User: A target glutamate sits at the tip of a binder helix, hydrogen-bonding to both backbone and side chains. The target is a tetratricopeptide repeat protein from Cytophagaceae, possibly just one domain, and the binder is a 69-residue minibinder.

Target: MNRREIILSEIKENPQNPFNYYLLAVEERSSGSITSSIEILYELKLNFPDYHPTYYTLAELLYQSDRNTEATSVAEEGIIKAKDLQLLKVSRELEQLILLND

Starting binder: SRQELADRLVDKFDEIQEALFEQLDKYDEQAETASGSEALEIARASIELRQRIRETAEEFDALMDLIAQ

Here is the predicted structure of the unmutated complex.
């Protein structure tokens, strides 16, 4: 089984674990399937809005894809979420990501 | 003997796989408390480890086939 098939099998075994969907998005990005990676990350944000790694990785990928307004919007949403969850390191990283790309 | 070699290979494979799966569990735990950038790096490492687990199993199967004739 290739890496994509391994991750899909783990999603099937534990469909409530957002980490497995995150792995799929990271694998799609690595293999050059950028559109698929963005779609998976948006779905992850919709279905698991408290899973904070989504916001950083989606915003970073959108910046790299020259979708800057959209990337900043995602990062700002992530900052609000991180502060609500009292994850100050996460919120600071997202702030730095916006500054780096302004 | 062939049987002694096969027994040693099974034991060694089990040790290797146990260590790799233990590391996989550690990645899962680390991801729960990671920052966003740390989670991305953990994800990359976790994907590579999953592939290594499969490759090790394939190499083991090939060796066992060779011993079995």
């Amino acid at each position: 089984m290739n890496r994509r098939e391994i991750i899909l099998s783990e999603i099937k075994e534990n469909p409530q674990n957002p980490f497995n969907y995150y792995l799929l998005a990271v694998e799609e990005r690595s293999s050059g399937s950028i559109t698929s990676s963005i779609e998976i990350l948006y779905e992850l944000k919709l279905n698991f809005p408290d899973y904070h790694p989504t916001y950083y990785t989606l915003a970073e990928l959108l910046y790299q894809s020259d979708r800057n307004t959209e990337a900043t919007s995602v990062a700002e949403e992530g900052i609000i979420k991180a502060k609500d969850l009292q994850l100050l390191k996460v919120s600071r990283e997202l702030e730095q990501l916006i500054l780096l790309n302004d | 003997s062939r049987q002694e070699l096969a027994d040693r290979l099974v034991d060694k494979f089990d040790e290797i796989q146990e260590a790799l799966f233990e590391q996989l569990d550690k990645y899962d735990e680390q991801a729960e408390t990671a920052s966003g950038s740390e989670a991305l790096e953990i994800a990359r490492a976790s994907i590579e480890l999953r592939q290594r687990i499969r490759e090790t199993a394939e190499e083991f199967d090939a060796l066992m086939d060779l011993i079995a004739q």

How do they fit together?

Advisor: That glutamate is the target's E93, met by the binder's S35, G36 and S37. From there, the binder's second helix runs across target Y22, L23 and V26 toward the target's N-terminus, while its first helix touches target F19. Every structure and binding effect here comes from computation, not experiment. Each mutant is compared with the incumbent, the best design so far.

User: What do L40F and R50E do together?

Advisor: Computed binding stays about level, so neither is kept. In the second helix, F40 retains leucine's backbone hydrogen bond to target Y22 and packing on V26, and also reaches R29. E50 swaps a salt bridge with target E10 for a like-charge approach and loses L23. New contacts elsewhere, including binder D28 to target N17, may offset that.

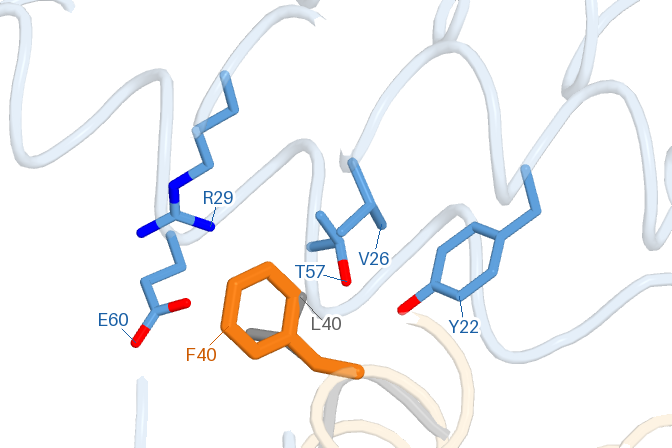
L40F near target Y22, V26 and R29, with the old side chain gray, the new one orange and target residues blue. Dashes in these pictures mark polar contacts in a single prediction; some don't hold up in repeat predictions, and the text doesn't count them.

User: And A43R?

Advisor: It ranks far worse, with no reliable placement on the target. The original alanine lies against target Y22 and V26, where a long, charged arginine probably has no room.

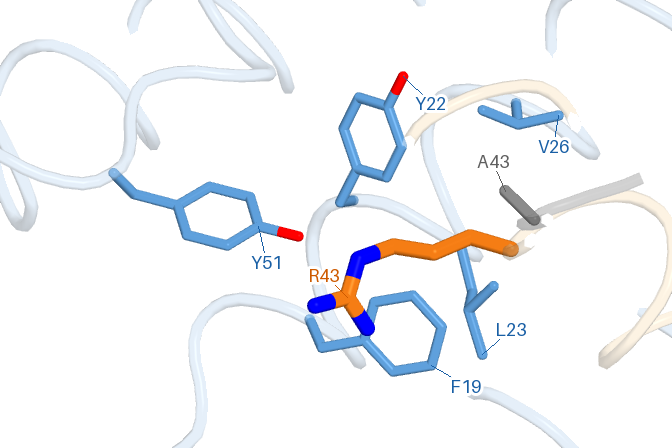
A43R laid onto the earlier pose, near target Y22, L23 and V26.

User: What about A39D, a turn earlier in that helix?

Advisor: Computed binding goes down sharply. Alanine rests on target P53. Aspartate touches both P53 and Y22, but binder L40 loses its backbone bond to Y22 and binder S37 leaves target Y56. A carboxylate among these rings may disturb how the helix sits.

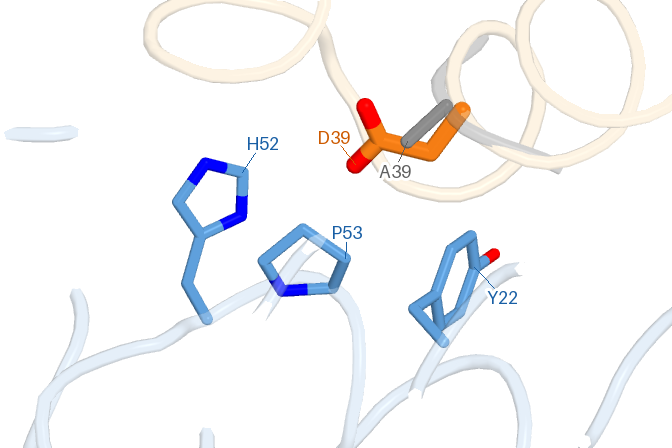
A39D beside target Y22, H52 and P53.

User: How does A34S fare, in the connecting loop?

Advisor: It is predicted to be harmless, but brings no gain and is not kept. Both residues bond to target H52 through the backbone, and the added hydroxyl finds no target partner.

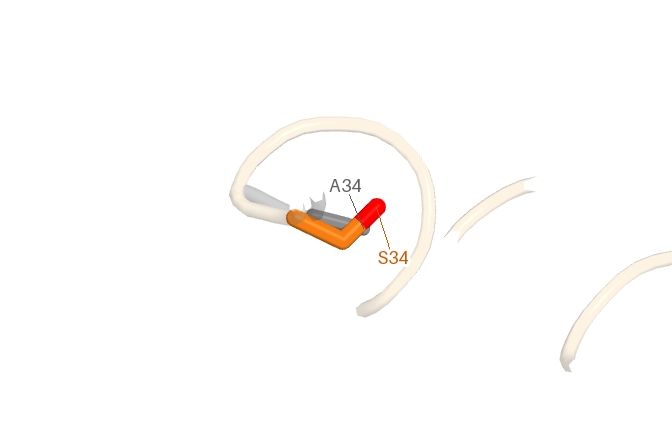
A34S, with no target residue close enough to draw.

User: And I42D?

Advisor: This mutant comes out behind in the prediction. Neither side chain touches the target consistently, so contacts do not explain the result. Aspartate might weaken the binder's second helix or its internal packing.

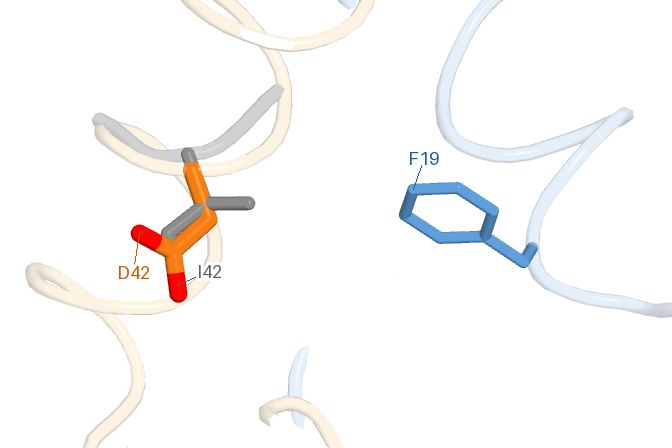
I42D, shown with target F19.

User: What happens with R54Q?

Advisor: Computed binding goes up, and this becomes the incumbent. Farther along the second helix, glutamine packs on target M1 and I6 just as arginine did, while binder E58 gains a hydrogen bond to the M1 backbone. Removing a positive charge near the target's N-terminus and R3 may help the helix settle.

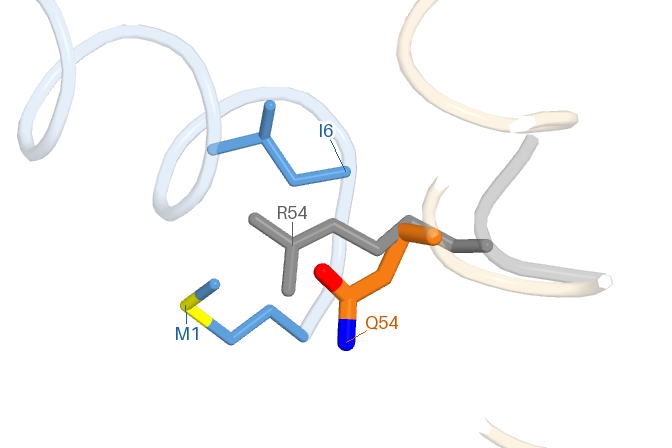
R54Q beside target M1 and I6.

User: What about adding D28E and A34G?

Advisor: The pair ranks better, and both join R54Q in the incumbent. In the first helix, D28 only grazes target F19, whereas the longer E28 packs on it and hydrogen-bonds to target N17. G34 keeps the backbone bond to target H52, and binder E32 gains one too, though Q54 loses target M1. Extra reach and a more flexible loop could each contribute.

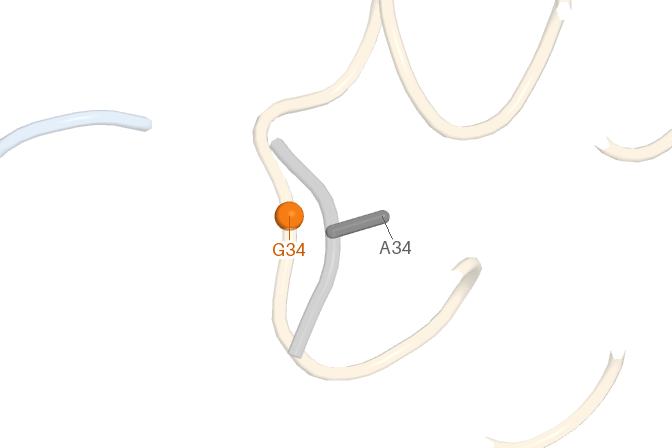
A34G, with no target residue near enough to be shown.

User: And E32D with L40V?

Advisor: They rank about level with the incumbent, which stays. D32 preserves the backbone bond to target H52. V40 keeps its backbone bond to target Y22 but packs on T57 instead of V26. Position 40 seems to accept hydrophobic side chains of different sizes.

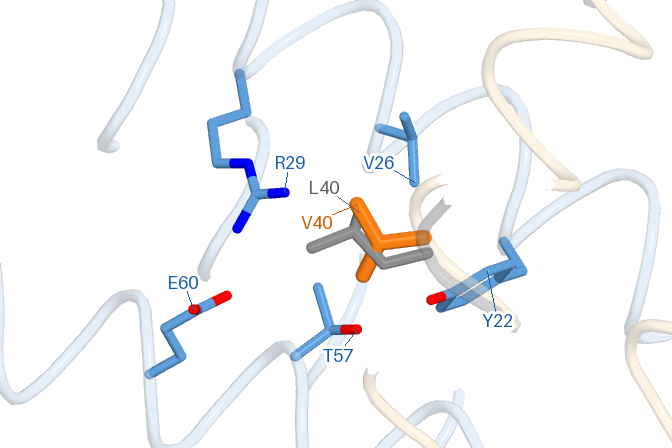
L40V among target Y22, V26 and T57.

User: How about S46Q with I47D?

Advisor: This mutant is far less likely to bind, by the model, which finds no dependable pose. Binder S46 only brushes target F19 and L23, but I47 nestles among target R3, I7, L23, V26 and E27. Aspartate in that partly hydrophobic hollow, beside a glutamate, is a plausible cause, although Q46 could also crowd the interface.

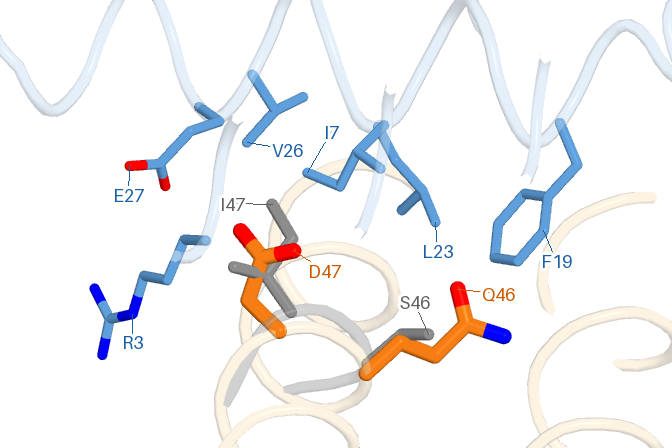
S46Q and I47D laid onto the earlier pose, near target I7, F19, L23, V26 and E27.

User: What do G34N and A39Q do?

Advisor: Together they are predicted to be very harmful. N34 touches target K89, but the backbone bonds from binder positions 32 and 34 to target H52 disappear. Q39 keeps alanine's packing on target Y22 and P53 and adds a hydrogen bond to Y51. As with A39D, a larger side chain may displace this end of the helix, but the loop substitution could share the blame.

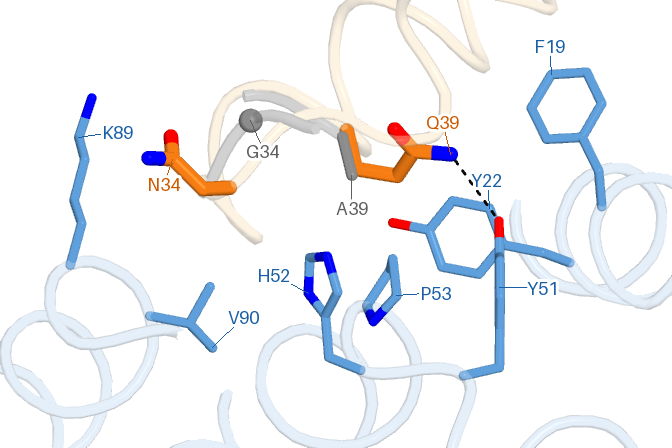
G34N and A39Q near target Y22, Y51, H52, P53 and K89.

User: And E28P with A31G?

Advisor: Computed binding drops steeply, and the binder adopts a different pose. Both original residues pack on target F19, with E28 also bonding to N17. Their replacements merely skim target M1, N2 and R3. Proline and glycine both tend to destabilize helices, so either might undermine the first helix.

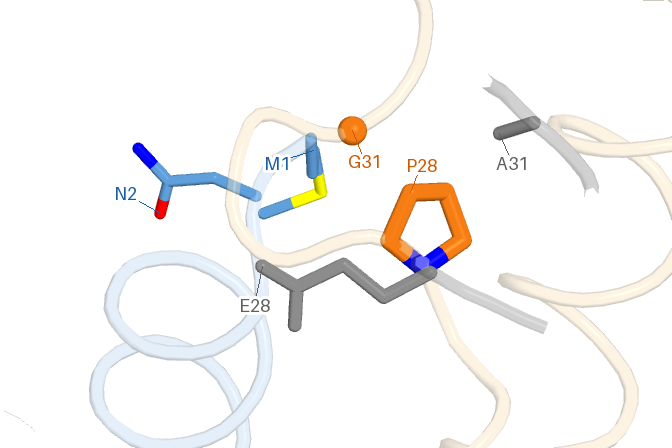
E28P and A31G near target M1 and N2, with the old binder laid onto the new pose.

User: What about E28T?

Advisor: It ranks worse. Threonine still packs on target F19 but loses the hydrogen bond to N17, probably because it is too short to reach.

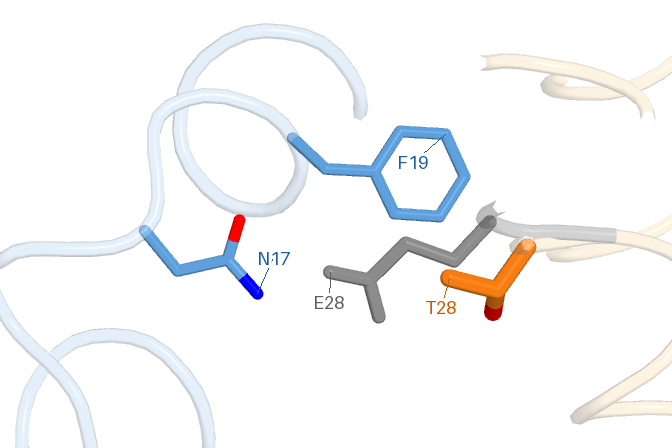
E28T beside target N17 and F19.

User: And E32D by itself?

Advisor: The prediction is essentially unchanged, so the incumbent keeps E32. The bond to target H52 comes from the backbone, which presumably explains why shortening the side chain matters little.

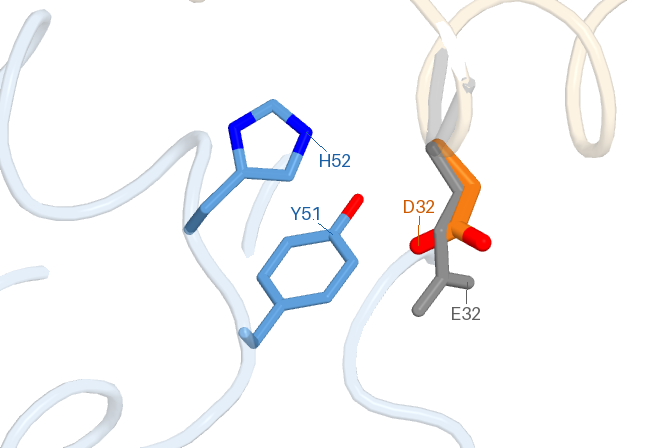
E32D near target Y51 and H52.

User: How does E28R compare?

Advisor: It comes out behind in the prediction. Like threonine, arginine keeps target F19 and loses N17. Length alone therefore seems insufficient: glutamate combines reach with oxygens that can accept a hydrogen bond.

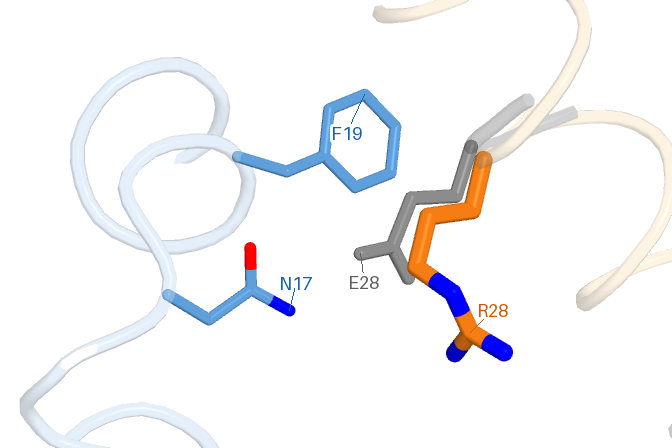
E28R beside target N17 and F19.

User: What does G36E do, at the start of the second helix?

Advisor: The mutant is less likely to bind, by the model. E36 keeps glycine's backbone bond to target E93, bonds to H52, and packs on H52, Y56, V90 and E93. However, it brings negative charge close to E93. Binder G34 also loses its bond to H52, S35 its packing on target K89, and S37 its backbone bond to E93. The new contacts appear to cost the loop its fit.

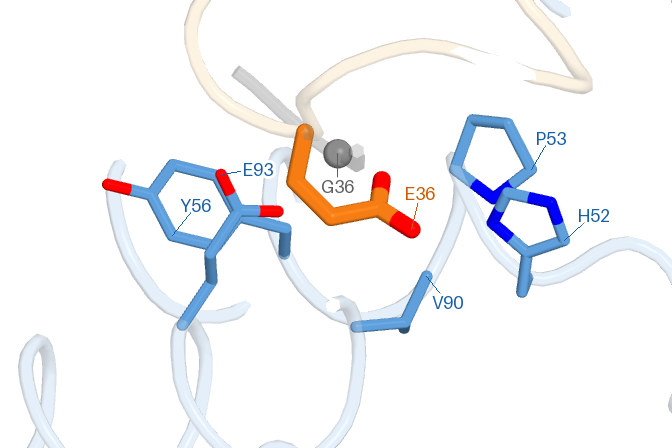
G36E among target H52, Y56, V90 and E93.

User: And S37E with I47A?

Advisor: Computed binding goes down. E37 retains the packing on target Y56 and the backbone bond to E93, but replaces serine's side-chain hydrogen bond to E93 with a like charge. A47 only grazes target R3 and I7, leaving the hollow largely empty. Either loss could account for the result.

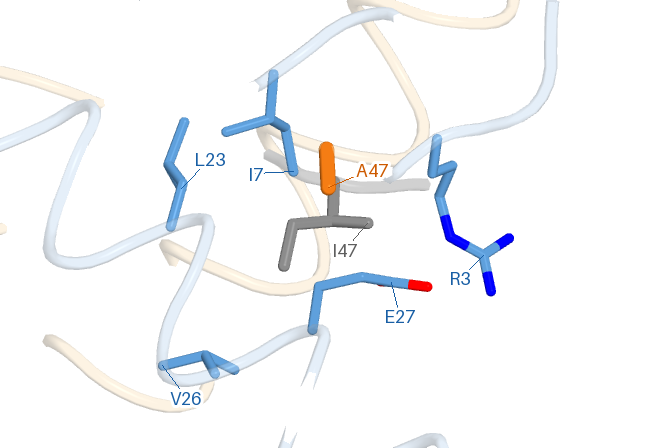
I47A near target R3, I7, L23, V26 and E27.

User: What about E38N with R50V?

Advisor: They rank far worse, and no trustworthy pose emerges. The substitutions remove the charges behind binder E38's salt bridge with target K89 and R50's with target E10. Since the R50E mutant holds level without the latter, losing that bridge alone seems an incomplete explanation. E38 may matter more, the losses may compound, or branched valine may suit the helix poorly.

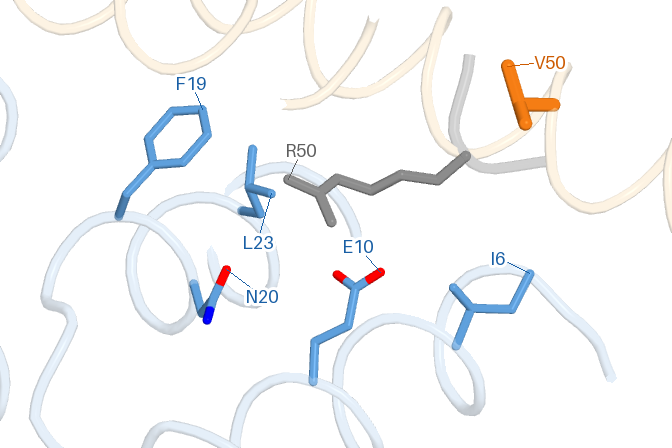
R50V laid onto the earlier pose, near target I6, E10 and L23.

User: Which design is best overall?

Advisor: The one carrying D28E, A34G and R54Q. It ranks far better than the start, with a confidently predicted interface.

Final binder: SRQELADRLVDKFDEIQEALFEQLDKYEEQAETGSGSEALEIARASIELRQRIQETAEEFDALMDLIAQ

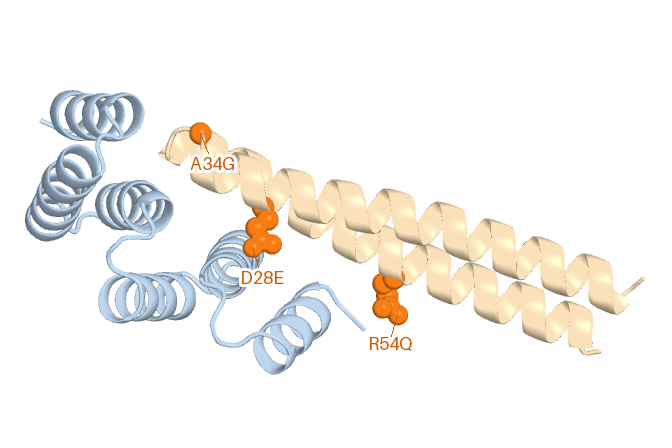
The final complex, with the target pale blue, the binder pale orange and side chains that differ from the start as orange spheres.

User: So what does this target want from a binder?

Advisor: The predictions favor a closely seated helix, with alanine at binder positions 39 and 43 against target Y22, P53 and V26. They retain a bulky hydrophobe at 47 for the hollow around target I7 and L23, though that position is never changed alone. Position 40 tolerates several hydrophobes.

Around target H52 and E93, they favor small residues that preserve the backbone bonds: glycine at binder position 36, with G34, S35 and S37 alongside. Glutamate is preferred at 28 for target N17 and F19, and glutamine over arginine at 54 beside target I6. Binder E38 and R50 supply salt bridges to target K89 and E10, and removing both looks risky.

The models argue against bulk or charge at binder positions 39 and 43, acids beside target E93 or at position 47, and helix breakers facing target F19. Aspartate at 42 is also disfavored, even without a steady target contact.